Designing an antibody against the UPF0235 protein AKJ40_00165

The target, from candidate division MSBL1 and possibly one domain of the protein, had this sequence: MLKQEDNGVVVNLKVIPNSQKFEIKDVNPWRKKLRISVSSSPEDGKANQELLDGLETVLGSKVDIVSGVKSREKQIVVRDVPIDEVIEKLGLRDFISDF

The starting antibody variable domains were: VH: EVQLVESGGGLVQPGGSLRLSCAASGFTLSNKYMHWVRQAPGKGLEWVAYIHARRSGTDYADSVKGRFTISADTSKNTAYLQMNSLRAEDTAVYYCSRMNINVDDSIKLDYWGQGTLVTVSS VL: DIQMTQSPSSLSASVGDRVTITCRASQAIGNDLAWYQQKPGKAPKLLIYAASTLQSGVPSRFSGSGSGTDFTLTISSLQPEDFATYYCQSSYNSLTFGQGTKVEIK

Predicted starting complex, target first:
């Protein structure tokens, strides 16, 4: 689901476009991806920009897409935020038992 | 000590309904996935449904979709399985189990209840 | 959905024997596999998770190996209390159990 790497914390996502709003939803327990809804359509960067803007607001730091730019399944990197703080701000303590 | 206790099983006619309960102690239900898994007499294990109690995320096996509803009451630390439109093939011992997701992405169902028997017979 | 096929369906072995049980997934599941022991009239008990990680309190004679599609549970020296049915279980897309392997002691 997430791991600390040299360039930041990498998080695995499933993006749900065409929703009512940006929202951090839940974790799929089988594939261990954080589901995030966005209101934008999946076309040409709109969903991605809404995703990044929303995540940067929640995390208080820069977020970049590392893989899956054209996919609903993405990896993002969170810059300059410790993994414990990423877990807290994304609400992942509800899902992860050990840390 | 973690314990899970199922209740609410019994004999019911086809088309009938039952509600199963899974009472948890020794941990807080709200931050866990809770599962129902069933075992027909002399048969293997079959997953039925899960709920994440705090976020209300659910999923169901295809064999029960539209007929069964999983829910949780965090104030009672209890999960439920509402079973409607019961069929003979739903006859089984129903177990509840707790699932953990570790930060290394490993999954385990580490605690199981004793099970409750549901018999659907005309 | 993923199908999990266990082999053999049943076996008989003597105390002290090395016992192996195999489990094959219909598609690659990485290490998203667990092993359970079930005795008659009892709930399943977790033995192994993440293909090879031993659950706390489980005797070290139990071990798991494999990845992808082919997995093995090994009991290095069978004991009388190991008479049970063993299930593998995938957690890749949903919880899917193998059909079980009954271990009987001669």

The site combined the target's Pro29 to Lys32 loop, its N-terminus and a stretch running from helical Asp94 and Phe95 to terminal Phe99. Antibody residues are identified by chain and numbered sequentially along each; the residues they contact belong to the target. All structures came from models, and their effects on binding were computed rather than measured. Each step was made on, and compared with, the best design so far, called the working design.

The first step combined heavy-chain Asn100Asp + light-chain Leu95Val. The asparagine had hydrogen-bonded to target Ser97, and the leucine had rested against Trp30. The result was a large predicted loss, and both were discarded. No reliable pose emerged, so the new charge and the shortened side chain were only suspects.

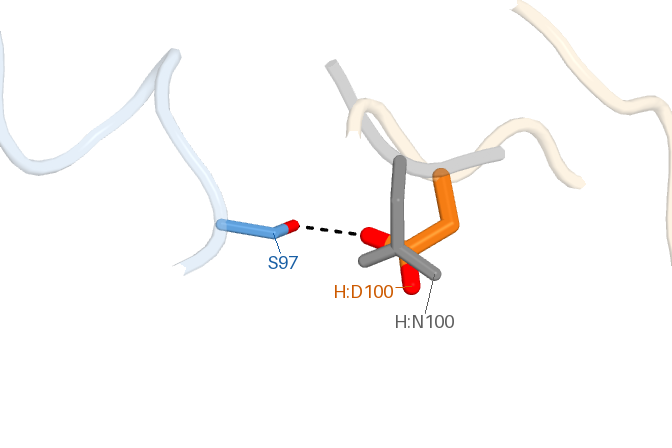
Heavy-chain Asn100Asp near target Ser97, with the old side chain gray, the new one orange and the target blue. Dashes in these pictures mark polar contacts in a single prediction; a bond that most other predictions lack is treated as absent in the text.

Heavy-chain Arg55Gly removed a side chain that hydrogen-bonded to the backbone of target Lys25 and Gly91, lay against Phe95 and formed a salt bridge with Asp94. Predicted affinity was essentially unchanged, and the arginine stayed. Glycine only grazed the target, but heavy-chain Asn102 and Lys108 picked up contacts with Phe99, perhaps compensating. A well-connected residue need not be indispensable.

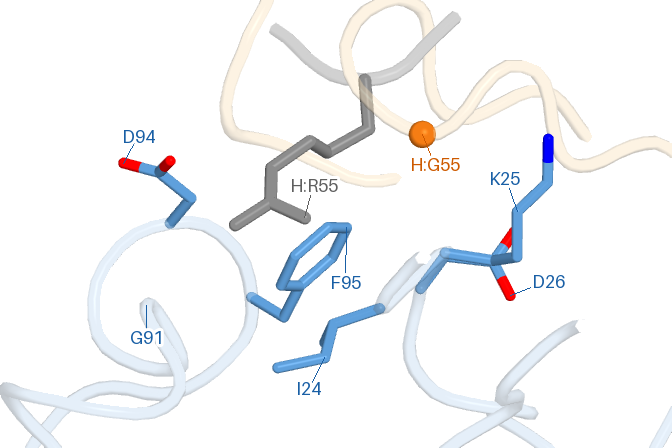
Heavy-chain Arg55Gly beside target Lys25, Asp26, Gly91, Asp94 and Phe95.

Heavy-chain Arg54Lys + light-chain Leu95Pro altered a salt bridge to target Asp94 and a contact with Trp30. The calculation disfavored the pair, which was dropped. The pose was too uncertain to interpret, but lysine preserves the charge, whereas proline constrains the backbone and seemed the likelier disruption.

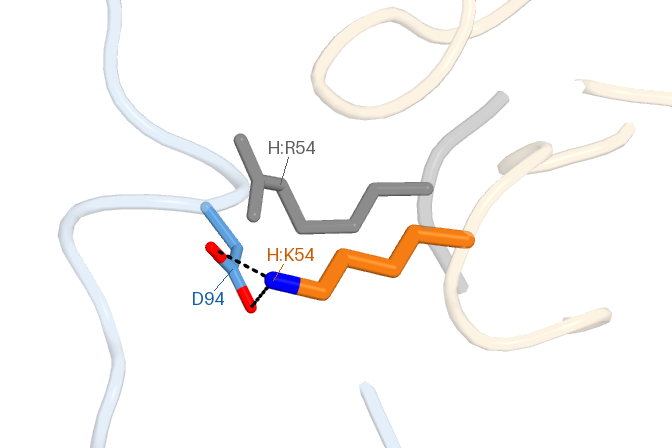
Heavy-chain Arg54Lys next to target Asp94.

Next came heavy-chain Val103Arg, at a CDR-H3 position that had leaned on target Phe99. It gave a predicted gain and entered the working design. The arginine formed a salt bridge with Asp84, suggesting that a long, positive side chain could exploit an acidic residue beyond valine's reach.

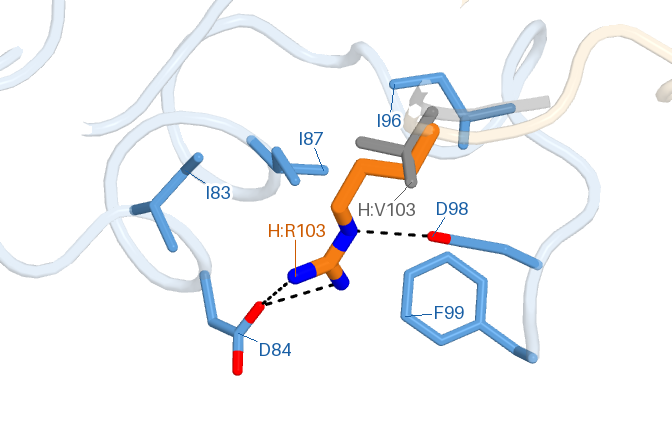
Heavy-chain Val103Arg among target Asp84, Ile87, Ile96, Asp98 and Phe99.

In heavy-chain Tyr33Trp + Asp105Ser, the tyrosine had touched target Pro29 and Phe95 and hydrogen-bonded to the Val27 backbone, while the aspartate had engaged Met1 and Lys32. The pair was expected to reduce affinity and was set aside. Tryptophan kept the packing but lost the hydrogen bond. Serine retained both hydrogen bonds of its predecessor but no longer packed against Met1, and light-chain Asp32 lost a salt bridge to Arg31. Either substitution could have been responsible.

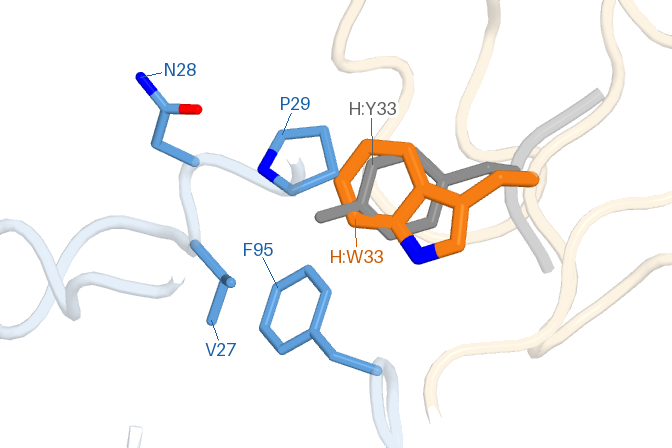
Heavy-chain Tyr33Trp with target Val27, Asn28, Pro29 and Phe95.

Heavy-chain Tyr33Phe + Arg103Tyr removed the hydroxyl bonded to target Val27 and the charge paired with Asp84. A predicted loss followed, so neither was kept. Phenylalanine still met Pro29 and Phe95, and the new tyrosine lay against Ile87, Ile96 and Phe99 and hydrogen-bonded to Arg93. These additions apparently did not repay the lost interactions, which included the bridge from light-chain Asp32 to Arg31.

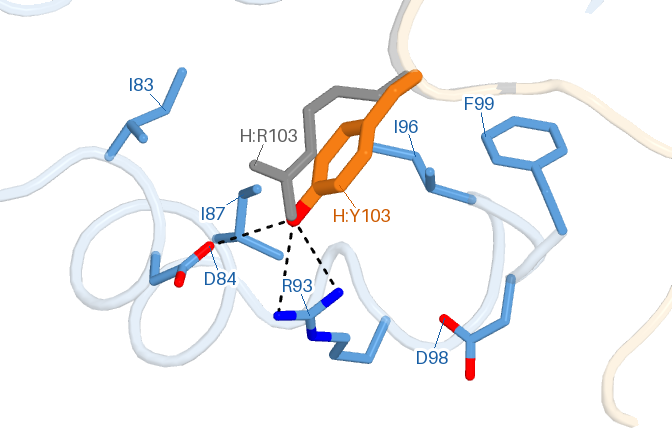
Heavy-chain Arg103Tyr amid target Asp84, Ile87, Arg93, Ile96 and Phe99.

Heavy-chain Asn31Ser + Ile107Pro changed residues lying against target Asp94 and Trp30, respectively. The calculation strongly disfavored this step, and the working design stood. The model could not place the antibody with confidence. Proline may have distorted CDR-H3, although its effect was not separated from the serine's.

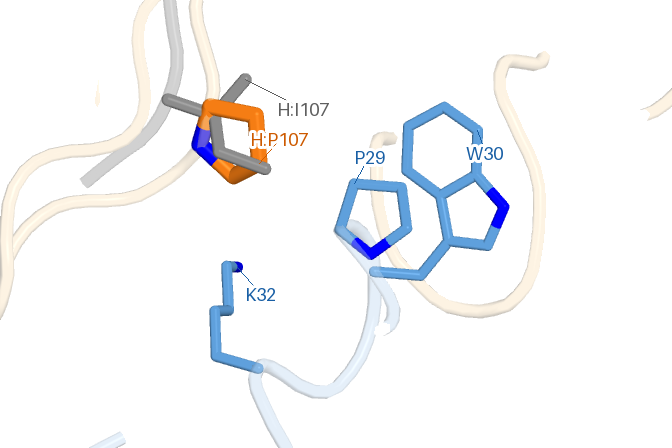
Heavy-chain Ile107Pro, overlaid on the earlier design's pose, near target Pro29, Trp30 and Lys32.

Heavy-chain Asn31Lys + Ile101Asn revisited the contact with target Asp94 and replaced an isoleucine that covered Pro29 and shared a backbone hydrogen bond with Ser97. Affinity was expected to fall sharply, and both were rejected. No dependable pose was available. A polar amide may have been a poor partner for the proline ring, or lysine may have fitted badly.

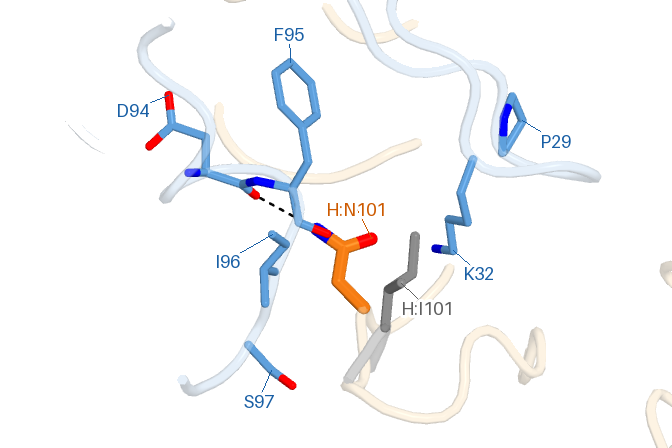
Heavy-chain Ile101Asn with target Pro29, Phe95, Ile96 and Ser97.

Heavy-chain Tyr33Asp + Arg103Ile replaced the ring against target Pro29 and Phe95 and the partner of Asp84. This brought a large predicted loss and was not carried forward. The binding arrangement was unresolved, but trading an aromatic ring for a charge beside nonpolar residues and removing a salt bridge were both plausible costs.

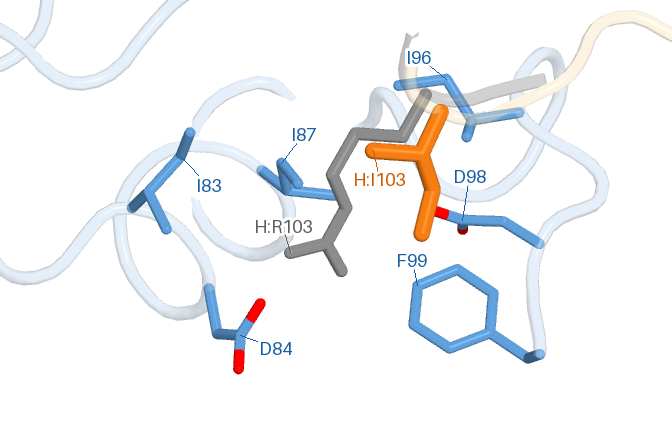
Heavy-chain Arg103Ile, superimposed on the earlier design's pose, near target Asp84, Ile87, Ile96 and Phe99.

Heavy-chain Arg54Lys + Asn100Leu changed the residues facing target Asp94 and hydrogen-bonding to Ser97. The calculation favored the pair, and both joined the working design. Lysine preserved the salt bridge, while leucine gave up the hydrogen bond and packed against Ser97 and Phe99. Heavy-chain Asn102 also engaged Phe99, though light-chain Asp32 lost its bridge to Arg31. Better coverage of the phenylalanine was a plausible explanation. Lysine's acceptance here also pointed to proline as the earlier problem.

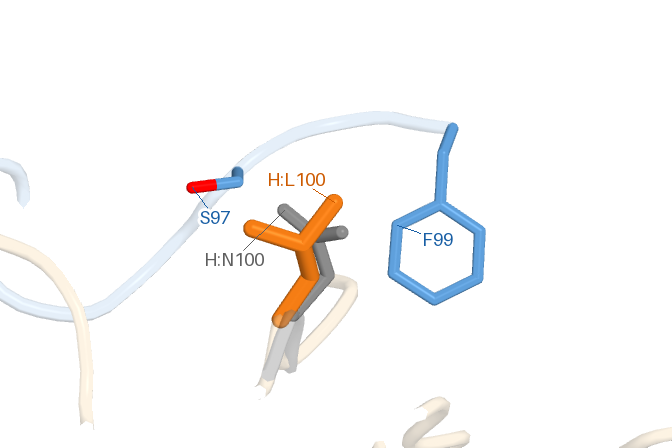
Heavy-chain Asn100Leu beside target Ser97 and Phe99.

Heavy-chain Arg103Gln + Lys108Glu replaced two positive residues. The arginine by then bridged target Asp84 and Asp98 and touched Ile96, despite nearby Arg93, and the lysine lay against Phe99. The step was expected to reduce affinity and was abandoned. Glutamine kept only the Ile96 contact, glutamate had no lasting partner, and other contacts with Phe99 weakened. A more negative loop probably suited this acidic region poorly.

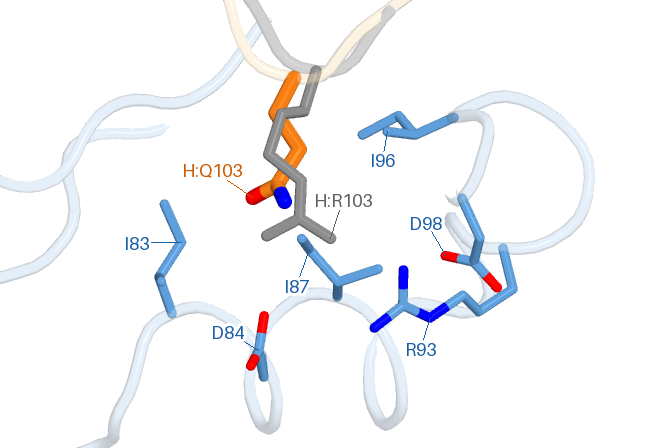
Heavy-chain Arg103Gln among target Asp84, Arg93, Ile96 and Asp98.

Heavy-chain His35Lys exchanged a ring that sat against target Trp30 for a flexible, charged side chain. On its own it produced a large predicted loss, so histidine remained. Lysine made no stable contact, and scattered new interactions elsewhere did not compensate. The tryptophan seemed to need a compact neighbor, and burying a charge there may have added a penalty.

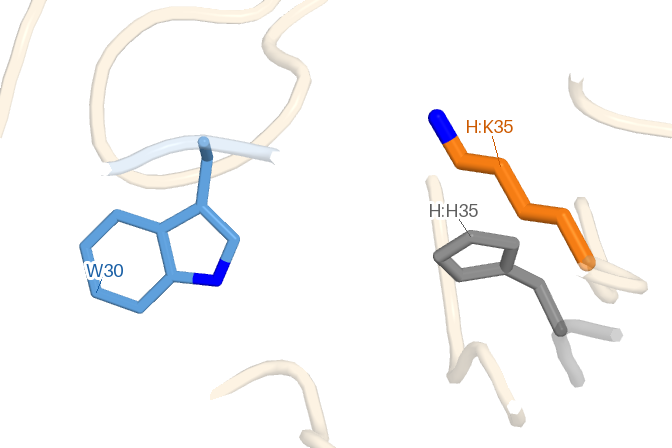
Heavy-chain His35Lys near target Trp30.

Heavy-chain Tyr33Gly deleted the side chain serving target Val27, Pro29 and Phe95. It was strongly disfavored by the calculation and discarded. Glycine held none of those contacts. This substitution isolated the position, and together with the earlier variants it suggested that the ring mattered greatly, with the hydroxyl probably contributing too.

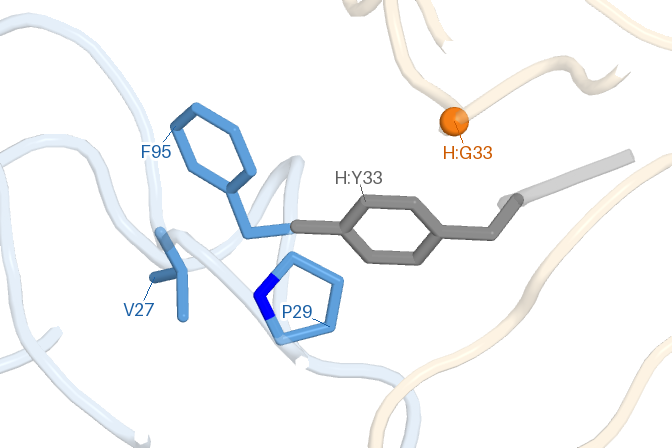
Heavy-chain Tyr33Gly with target Val27, Pro29 and Phe95.

Heavy-chain Asn102Asp + light-chain Tyr49Val altered two neighbors of target Phe99. Both had packed against it, and the asparagine had also hydrogen-bonded to its backbone. A large predicted loss left the working design unchanged. Aspartate still touched Phe99 but lacked the hydrogen bond, while the framework valine lost contact. Removing a donor, adding negative charge near the C-terminus and losing an aromatic partner could all have contributed.

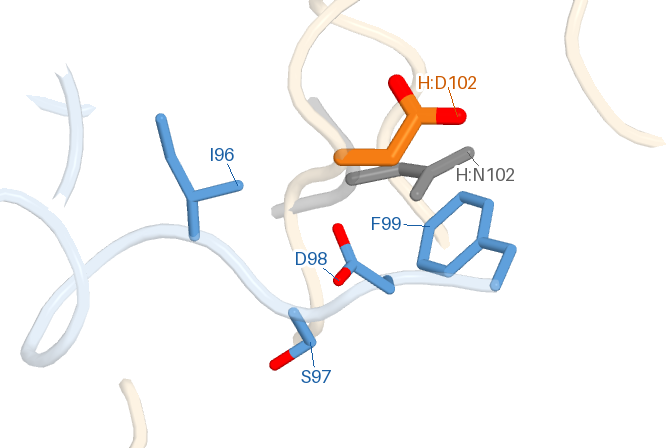
Heavy-chain Asn102Asp alongside target Ile96, Ser97, Asp98 and Phe99.

Heavy-chain Asn31Thr + light-chain Ser94Gly involved one residue against target Asp94 and another that only brushed Trp30. Together they were expected to enhance affinity, and both were adopted. The new residues made the same contacts as the old, so the contacts did not explain the gain.

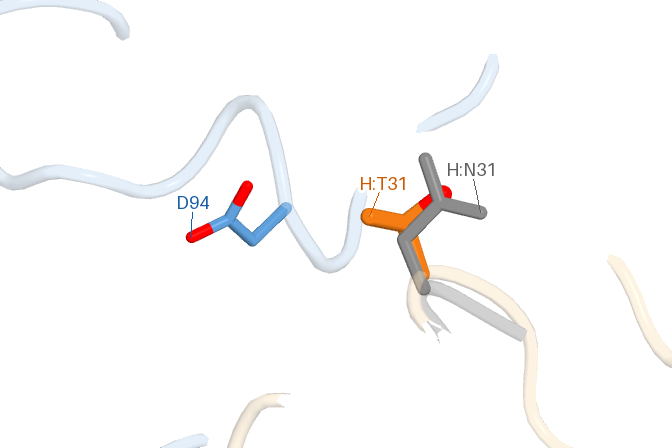
Heavy-chain Asn31Thr next to target Asp94.

In heavy-chain Gly57Ser + light-chain Asp32Glu, the glycine had no persistent partner, and the aspartate formed a salt bridge with target Lys32. This step yielded a predicted gain and became the working design. Serine hydrogen-bonded to Asp26, while glutamate, one methylene longer than aspartate, bridged both Arg31 and Lys32. Each added a plausible polar interaction, so neither could take sole credit.

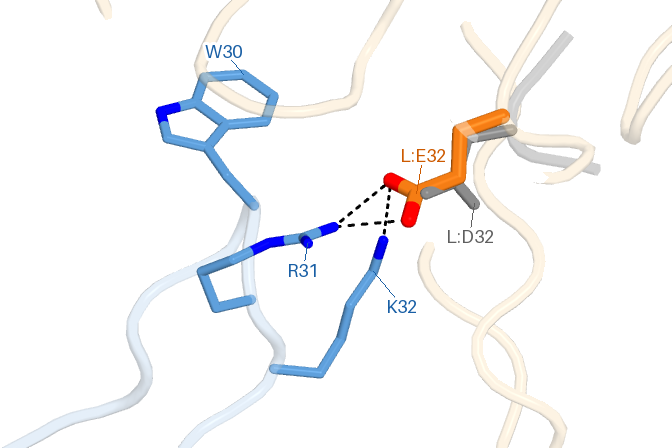
Light-chain Asp32Glu facing target Trp30, Arg31 and Lys32.

Heavy-chain Ser106Phe + light-chain Gly94Met enlarged a residue touching target Phe99 and one at the fringe of Trp30. The calculation was about neutral, and neither was retained. Both larger side chains merely skimmed the target. Heavy-chain Asp105 gained packing with Met1, but heavy-chain Arg103 lost Ile96 and Asp98, and heavy-chain Ile107 lost Trp30. Extra bulk seemed only to redistribute contacts.

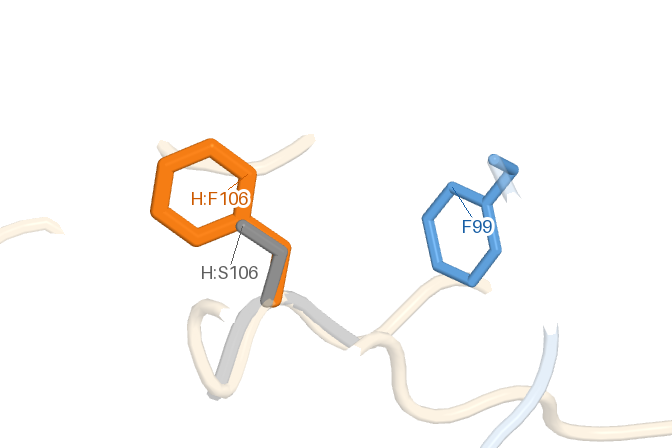
Heavy-chain Ser106Phe near target Phe99.

Heavy-chain Lys108His + light-chain Ser91Glu replaced a lysine against target Phe99 and a serine in faint contact with Trp30. The pair was expected to reduce affinity greatly and was rejected. Histidine lost contact, heavy-chain Leu100 and Asn102 loosened their hold on Phe99, and glutamate gained nothing at Trp30. Disturbed packing around the target's tail, or an unpaired charge near the tryptophan, could have explained this.

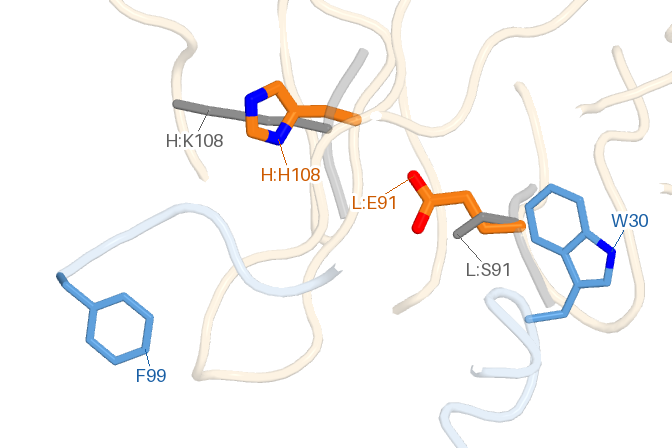
Light-chain Ser91Glu and heavy-chain Lys108His with target Trp30 and Phe99.

The best design overall carried heavy-chain Asn31Thr + Arg54Lys + Gly57Ser + Asn100Leu + Val103Arg and light-chain Asp32Glu + Ser94Gly. It showed a large predicted gain over the start, with a confidently modelled interface.

Its sequence was: VH: EVQLVESGGGLVQPGGSLRLSCAASGFTLSTKYMHWVRQAPGKGLEWVAYIHAKRSSTDYADSVKGRFTISADTSKNTAYLQMNSLRAEDTAVYYCSRMLINRDDSIKLDYWGQGTLVTVSS VL: DIQMTQSPSSLSASVGDRVTITCRASQAIGNELAWYQQKPGKAPKLLIYAASTLQSGVPSRFSGSGSGTDFTLTISSLQPEDFATYYCQSSYNGLTFGQGTKVEIK

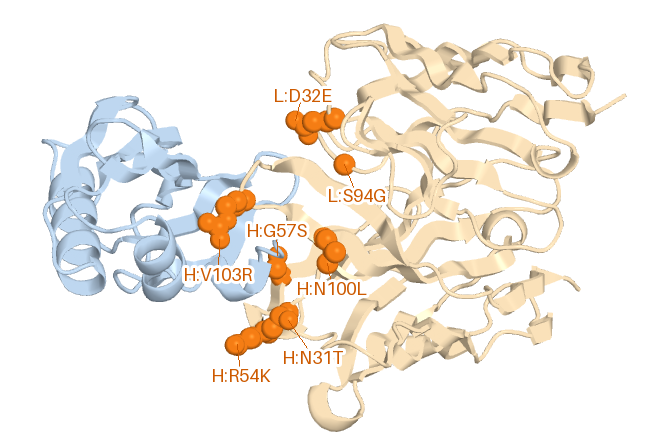
The final complex, with the target pale blue, the antibody pale orange and the substituted side chains as orange spheres.

The predictions favored close packing around the target's Pro29, Trp30 and Phe95. The clearest evidence was for tyrosine at heavy-chain 33 and histidine at heavy-chain 35, with paired substitutions supporting nonpolar residues at heavy-chain 101 and 107 and light-chain 95. Around target Phe99, the favored set was heavy-chain Leu100, the hydrogen-bond donor Asn102 and Lys108, together with light-chain Tyr49.

Around those cores, the calculations preferred complementary polar groups: arginine at heavy-chain 103 for target Asp84 and Asp98, a positive residue at heavy-chain 54 for Asp94, serine at heavy-chain 57 for Asp26, and glutamate at light-chain 32 for Arg31 and Lys32. They argued against removing the heavy-chain Tyr33 ring or placing lysine at heavy-chain 35. Less certainly, since these came in pairs, they discouraged prolines in the loop positions contacting Trp30 and new acidic residues facing the target's C-terminal tail.